Researcher: The target is the helix-turn-helix multiple antibiotic resistance protein from Bacteroidia.

Target sequence: MIKVTEREIFEILSGKISGAINRTVLKAFAQEGLDITTEQWTVLSCLWDKDKIIQQDICDLTQKDKPSVTRLIDNLEKKKLVRRESDPADRRNNLIHLTPRGTALKQKTTDVVHSIVNHVLEGISDKELIGAKNVLLQIMHNLREY

Starting minibinder: AEFPKGVDGSTPEDVNRLLAFKMELYVENGGSIVDARREFVRRMKENGVRLASDTYDEFLSRFLTLALIHDYLERRAQ

Predicted starting complex, target first:
């Protein structure tokens, strides 16, 4: 058995595992018929946290240019997940807010993620999981100190 | 949370360190996606670090996935 250094274990855990889980989540969204792209999910996450934000804030939060965000918002509006209105206080701003269908999608995406996490954790005891969490938190702290 | 030293965003290791930093911001900001993202963008700008656009799209979704995993594990522990 080849002994892997703690650093190599850490790179595998933080990068490869998080990437693999993320790809599984996105595949599961498609399989569950949620009909959203990765980019749409990242925009919706801003609104699920703080609804009724201006479009420029979405550009800033996602670091996407205005035409790209406009296109994403247009597609979300076509899917009836968001609606757009001019800010009455500042006509240069578009105010973006969730529809009831867009609000409900938060729980559907959350349920998919939780189902995948639950499956991935099969055969791992709570004690092992808490230990792994503490290891990862310490590693994150140590990386900040490097 | 302190910004990672010596990071320019050009390698997978740099991206992973930035992701870990953003997760620390998420926890520090009470589990707010928007507040963590806002502070992360500010700290990236302050430190002159940028991610390539295709790397950044994946980075955004990886952060969301990790945030939801963190929230799930916190609830499970209660």
């Amino acid at each position: 058995m080849i002994k892997v250094t703690e650093r190599e274990i850490f790179e595998i855990l933080s990068g490869k595992i998080s990437g693999a889980i993320n790809r599984t989540v996105l595949k599961a969204f498609a399989q569950e018929g949620l009909d959203i792209t990765t980019e749409q999910w990242t925009v919706l996450s801003c609104l699920w946290d703080k609804d009724k934000i201006i479009q420029q804030d979405i550009c800033d939060l996602t670091q996407k240019d205005k035409p790209s965000v406009t296109r994403l918002i247009d597609n979300l509006e076509k899917k009836k997940l968001v609606r757009r209105e001019s800010d009455p206080a500042d006509r240069r701003n578009n105010l973006i807010h969730l529809t009831p269908r867009g609000t409900a999608l938060k729980q559907k995406t959350t349920d998919v993620v939780h189902s995948i996490v639950n499956h991935v954790l099969e055969g791992i005891s709570d004690k092992e999981l808490i230990g792994a969490k503490n290891v990862l938190l310490q590693i994150m702290h140590n990386l900040r100190e490097y | 949370a302190e910004f990672p030293k010596g990071v320019d965003g050009s390698t997978p290791e740099d991206v992973n360190r930035l992701l870990a930093f953003k997760m620390e911001l998420y926890v520090e900001n009470g589990g707010s996606i928007v507040d963590a993202r806002r502070e992360f963008v500010r700290r990236m700008k302050e430190n002159g670090v940028r991610l390539a656009s295709d790397t950044y799209d994946e980075f955004l979704s990886r952060f969301l996935t990790l945030a939801l995993i963190h929230d799930y594990l916190e609830r499970r522990a209660q």

Modeller: All structures and binding outcomes here are computer predictions, not measurements.

Researcher: What comes of changing the binder's arginine 50 to glutamate, in a loop with no steady target contact?

Modeller: The design scores above the start and becomes the best design so far. Glu50 makes no steady contact either, but binder Glu58 gains a salt bridge to target Arg23, while binder Leu66 leaves target Ser18. Any benefit is probably indirect.

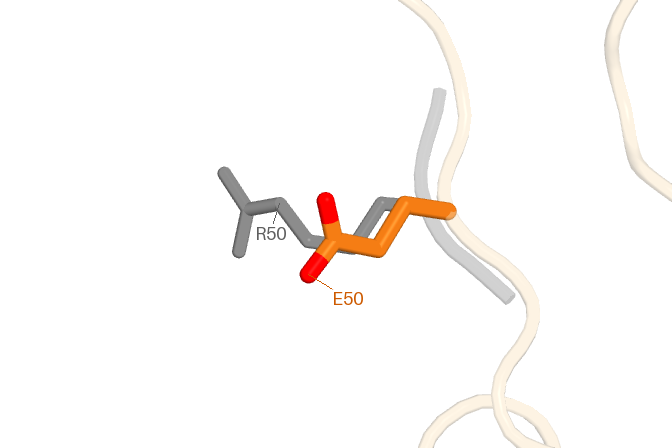
Arginine 50 to glutamate, with the old side chain gray and the new one orange; target residues, blue in close-ups, are too distant to appear. Throughout, dashed lines are the polar contacts of just the one model drawn; the text goes by what most predictions agree on, which may be fewer bonds.

Researcher: With Glu50 kept, what about serine 61 to asparagine? This helix 3 serine hydrogen-bonds to target Asn22 and touches Trp41.

Modeller: The modelled interaction gets much weaker, and the binder cannot be placed reliably. Asparagine can also form hydrogen bonds, but may be too bulky here.

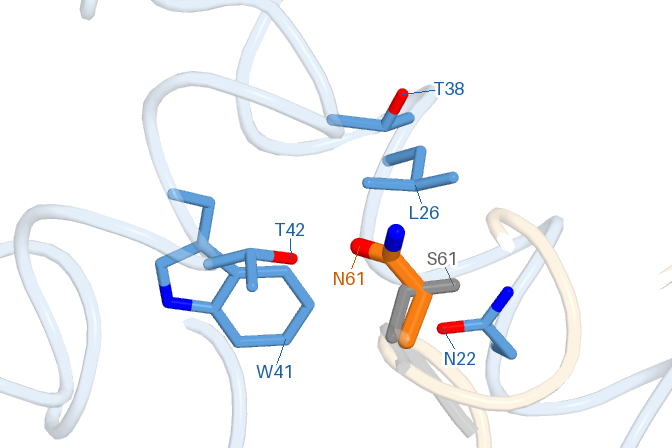
Serine 61 to asparagine, with target Asn22, Thr38 and Trp41.

Researcher: Further along helix 3, Arg76 forms a salt bridge with target Asp126. How does arginine 76 to asparagine fare?

Modeller: It scores far below the best design so far. No dependable arrangement emerges, perhaps because a short, neutral side chain cannot replace that charge pair.

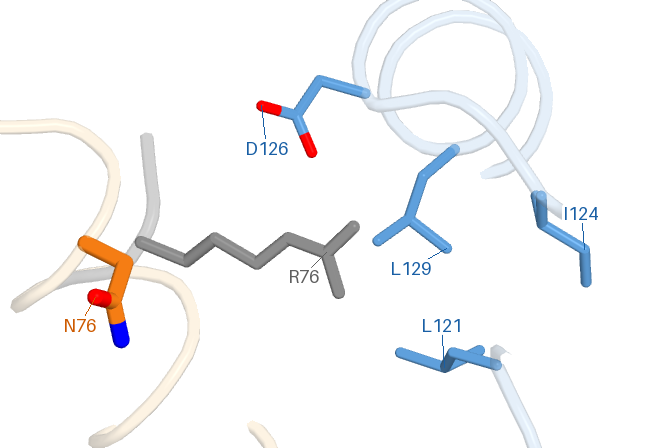
Arginine 76 to asparagine, overlaid on the earlier pose beside target Leu121 and Asp126.

Researcher: And leucine 68 to glutamine, where helix 3 rests against target Val113?

Modeller: On its own, this substitution is predicted to diminish binding sharply. The binder's position becomes uncertain; with these neighbours, it may depend on leucine's nonpolar contact.

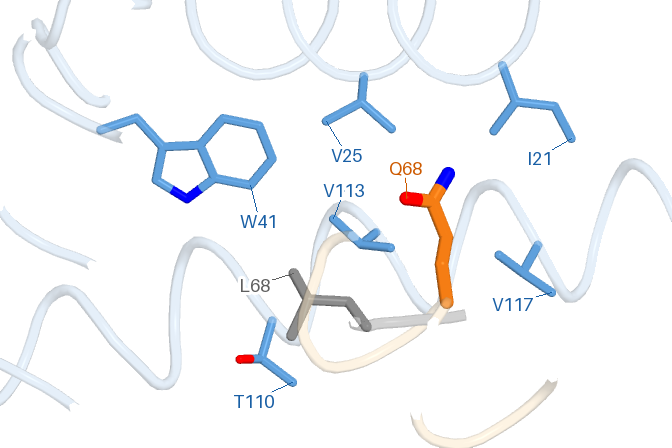
Leucine 68 to glutamine, superimposed on the earlier pose near target Trp41 and Val113.

Researcher: Suppose serine 61 to asparagine, leucine 68 to methionine and arginine 76 to leucine come together. The originals contact target Asn22 and Trp41, Val113, and Asp126, respectively.

Modeller: That is a far poorer predicted binder, with no trustworthy placement. Asn61 is already costly alone, and Leu76 cannot form a salt bridge, but the individual effects cannot be separated.

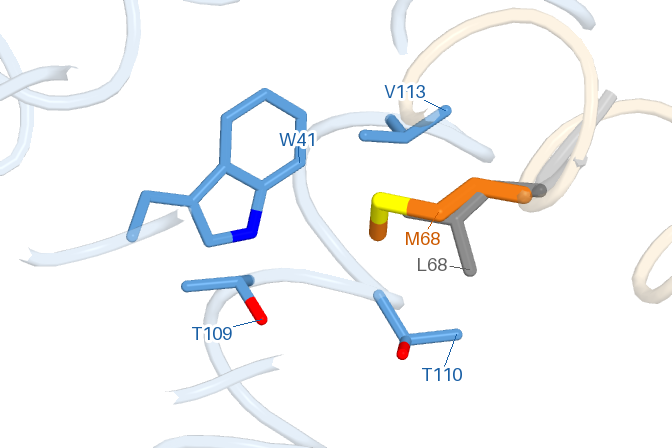
Leucine 68 to methionine, laid over the earlier pose with target Trp41, Thr110 and Val113.

Researcher: Thr65 in helix 3 touches target Ile21 and hydrogen-bonds to Asn22. What does threonine 65 to valine do?

Modeller: By the model, the design is much less likely to bind, and its contacts are unresolved. Valine is similar in size but lacks the hydroxyl, whose hydrogen bond may matter in this setting.

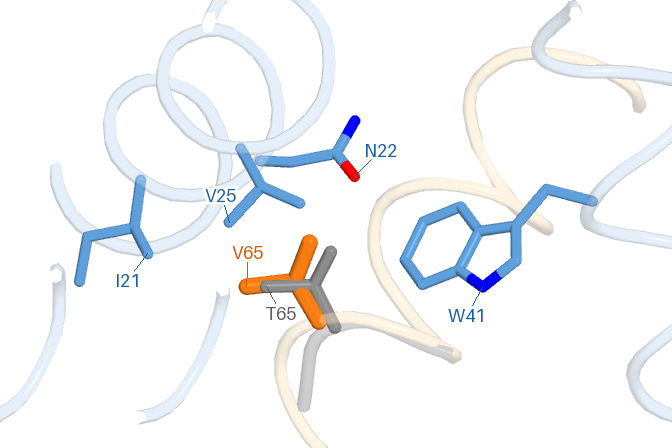
Threonine 65 to valine, overlaid on the earlier pose among target Ile21, Asn22, Val25 and Trp41.

Researcher: In helix 1, Ala20 only grazes target Met140. What about alanine 20 to serine?

Modeller: It scores far below the best design so far, without a convincing docked arrangement. A hydroxyl may be unwelcome beside methionine, though so slight a contact hardly explains the drop.

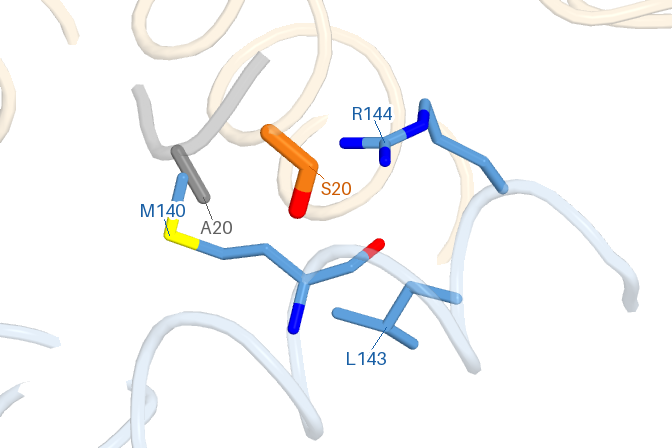
Alanine 20 to serine, near target Met140, Leu143 and Arg144.

Researcher: And arginine 75 to alanine? This helix 3 arginine hydrogen-bonds to target His114.

Modeller: The modelled interaction weakens greatly. Ala75 has no lasting target contact, and binder Glu58 loses its bridge to target Arg23. Alanine presumably lacks the reach and polar groups useful here.

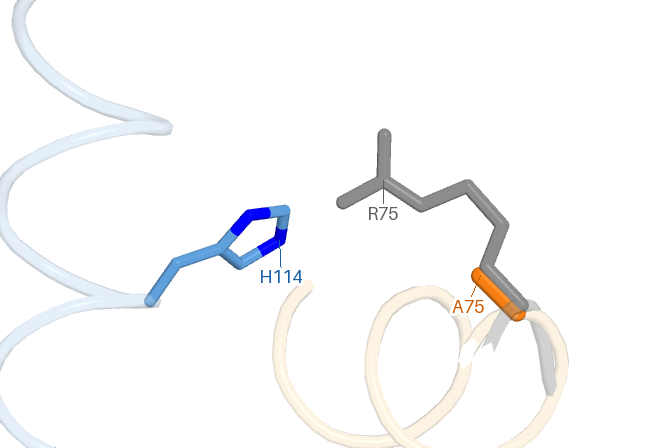
Arginine 75 to alanine, with target His114.

Researcher: Nearby, binder Tyr72 lies against target His114 and Val117. How does tyrosine 72 to leucine compare?

Modeller: It makes a much poorer predicted binder, whose location on the target is unclear. Leucine may be unable to cover the surface that the broad aromatic ring does.

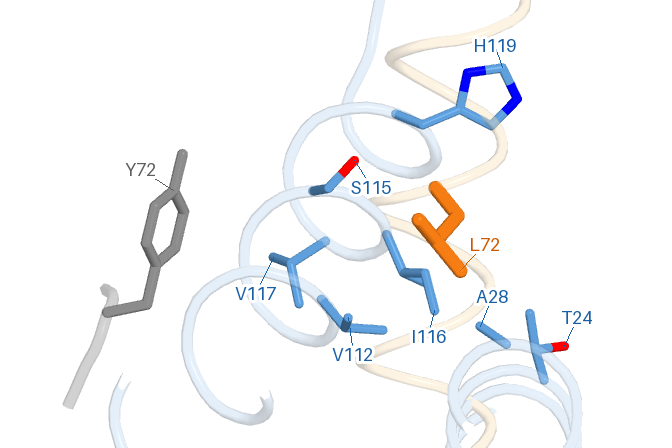
Tyrosine 72 to leucine, superimposed on the earlier pose with target Ser115, Ile116 and Val117.

Researcher: What if arginine 37 to isoleucine and leucine 68 to histidine accompany tyrosine 72 to leucine? Arg37, in helix 2, hydrogen-bonds to target Ser45 and the Thr42 backbone and touches Cys46. The other two meet target Val113, His114 and Val117.

Modeller: Together they are predicted to diminish binding severely, leaving no reliable contacts to interpret. Leu72 could account for that alone, so little can be inferred about its companions.

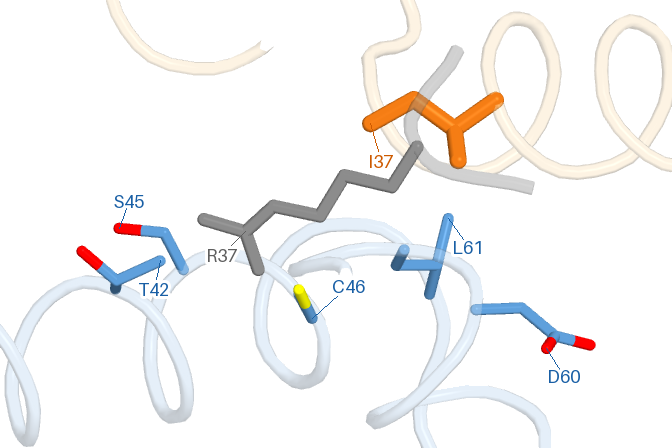
Arginine 37 to isoleucine, with target Thr42, Ser45, Cys46 and Leu61.

Researcher: Take arginine 37 to methionine, threonine 65 to valine and leucine 68 to glutamine. On the target, the arginine meets Thr42, Ser45 and Cys46, the threonine Ile21 and Asn22, and the leucine Val113. What happens?

Modeller: The modelled interaction gets stronger, and all three carry forward in the best design so far. Met37 lies against target Cys46 and Leu61, Val65 against target Asn22, Val25 and Trp41, and Gln68 still touches target Val113. Binder Ser61 and Leu64 gain contacts with target Thr38 and Thr42, respectively, while binder Glu58 loses its salt bridge.

Nonpolar packing may compensate for the lost hydrogen bonds. Val65 and Gln68 each score poorly alone, so their effects depend on context. Met37 is never tried alone and cannot take sole credit.

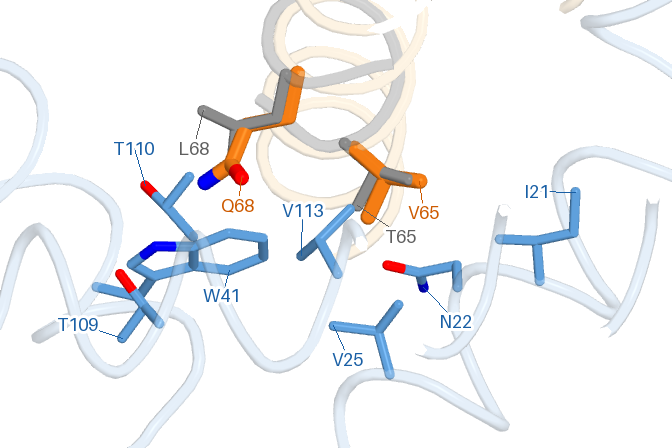
Threonine 65 to valine and leucine 68 to glutamine, with target Asn22, Val25, Trp41 and Val113.

Researcher: Ile33 in helix 2 now touches target Ser45 and Asp49, with a backbone hydrogen bond to the latter. What of isoleucine 33 to valine?

Modeller: It scores about level with the best design so far, so Ile33 stays. Val33 loses target Ser45 but keeps both interactions with Asp49, suggesting the extra carbon matters little.

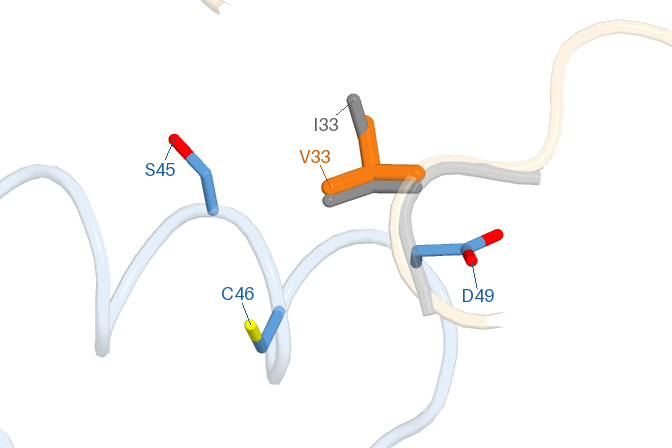
Isoleucine 33 to valine, beside target Ser45, Cys46 and Asp49.

Researcher: And lysine 22 to leucine, at a helix 1 position without a regular target partner?

Modeller: This is predicted to boost binding and is kept. Leu22 has no steady partner either. Binder Tyr56 gains a hydrogen bond to the backbone of target Leu61, while binder Ile33 leaves target Ser45 and binder Ser61 leaves target Thr38 and Trp41. These shifts do not clearly explain the gain.

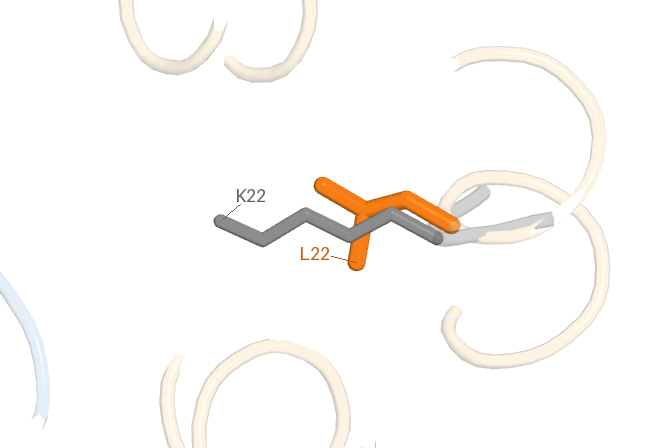
Lysine 22 to leucine, with no target residue near enough to show.

Researcher: From there, consider methionine 37 to isoleucine, valine 65 to leucine and glutamine 68 to leucine. The current residues touch target Cys46 and Leu61; Asn22, Val25 and Trp41; and Val113, respectively.

Modeller: The result scores far below the best design so far. Ile37 loses target Cys46, Leu65 trades target Trp41 for Ile21 and Val113, and Leu68 retains target Val113. Shape may matter more than added hydrophobicity, though no single substitution can be blamed.

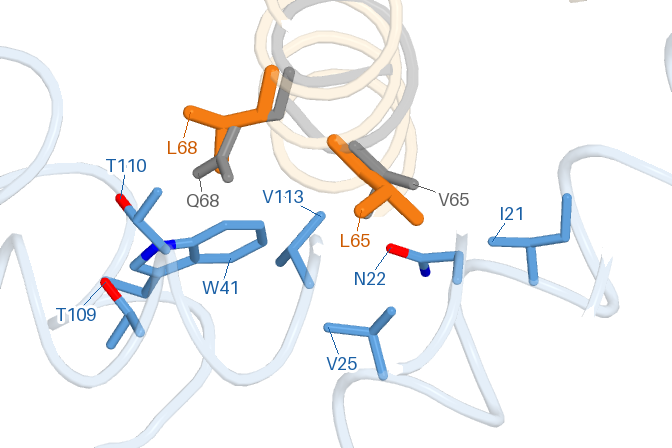
Valine 65 to leucine and glutamine 68 to leucine, among target Ile21, Val25, Trp41 and Val113.

Researcher: Val34 in helix 2 sits against target Cys46, Asp49 and Lys50, its backbone hydrogen-bonded to Asp49. What follows from valine 34 to lysine?

Modeller: Binding becomes much less likely, by the model. Lys34 keeps the backbone bond, touches target Cys46 and Ile53, and hydrogen-bonds to the backbones of target Lys50 and Lys52. However, binder Ile33 and Val41 lose their packing against target Asp49 and Gln63, and binder Glu2 approaches the like-charged target Glu145. The long lysine may unsettle the surrounding fit.

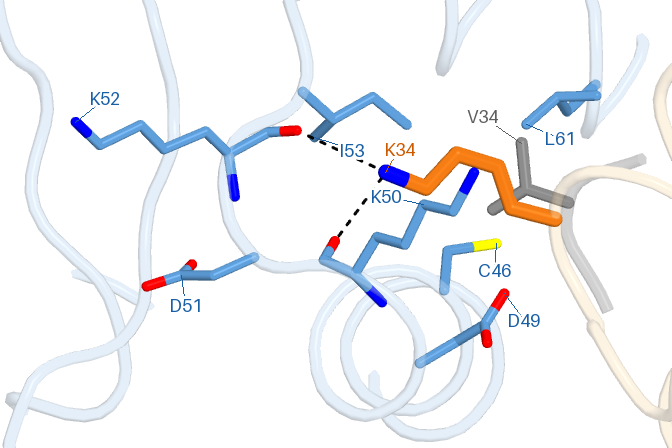
Valine 34 to lysine, with target Cys46, Asp49, Lys50, Lys52 and Ile53.

Researcher: What about aspartate 35 to alanine, methionine 37 to isoleucine and glutamine 68 to phenylalanine? Asp35 in helix 2 forms a salt bridge with target Lys50, Met37 touches target Cys46 and Leu61, and Gln68 meets target Val113.

Modeller: The modelled interaction gets far weaker. Ala35 merely brushes target Asp49, Ile37 keeps only target Leu61, and Phe68 lies against target Trp48 instead. The lost salt bridge and altered packing may both contribute.

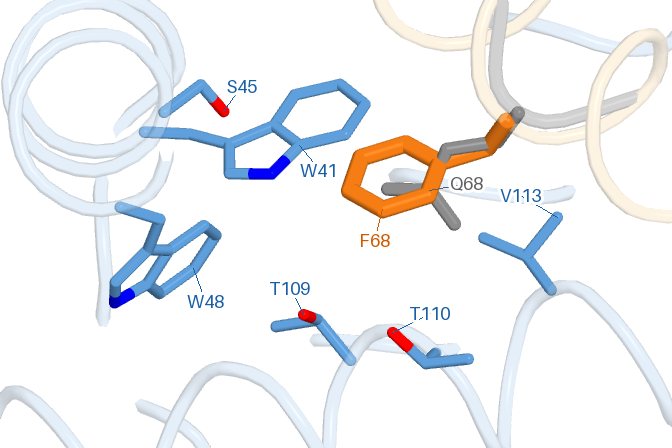
Glutamine 68 to phenylalanine, with target Trp41, Trp48 and Val113.

Researcher: Which design is best overall?

Modeller: The one combining lysine 22 to leucine, arginine 37 to methionine, arginine 50 to glutamate, threonine 65 to valine and leucine 68 to glutamine. It is a far better predicted binder than the start, with a confidently modelled interface.

Final sequence: AEFPKGVDGSTPEDVNRLLAFLMELYVENGGSIVDAMREFVRRMKENGVELASDTYDEFLSRFLVLAQIHDYLERRAQ

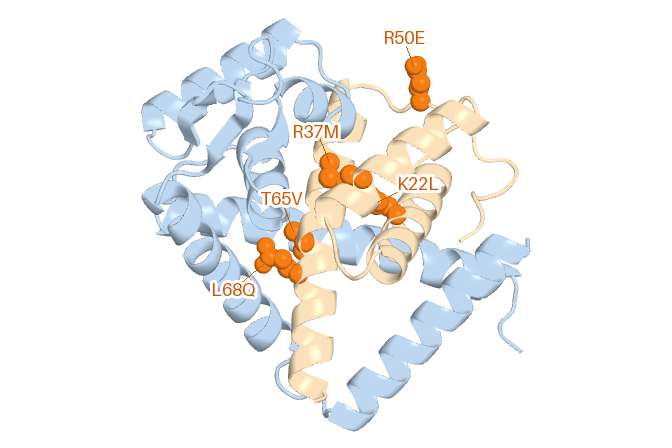
The final complex, with the target pale blue, the binder pale orange and side chains that differ from the start as orange spheres.

Researcher: What does this target want from a binder?

Modeller: Along helix 3, the predictions favor small, polar Ser61 at target Asn22, aromatic Tyr72 over target His114 and Val117, and positive Arg76 opposite target Asp126, with binder Arg75 retained. In helix 2, they favor isoleucine or valine at 33 and compact Val34, both bonding through their backbones to target Asp49, while acidic Asp35 pairs with target Lys50. Flexible, nonpolar Met37, compact Val65 and polar Gln68 are favored as a set, and binder Leu22 and Glu50 appear to help indirectly.

They argue against introducing Val65 or Gln68 alone, against serine at 20, lysine at 34 or asparagine at 61, and against the shorter side chains tried at 72, 75 and 76. Every design with binder Ile37 also scores poorly, though always alongside other substitutions.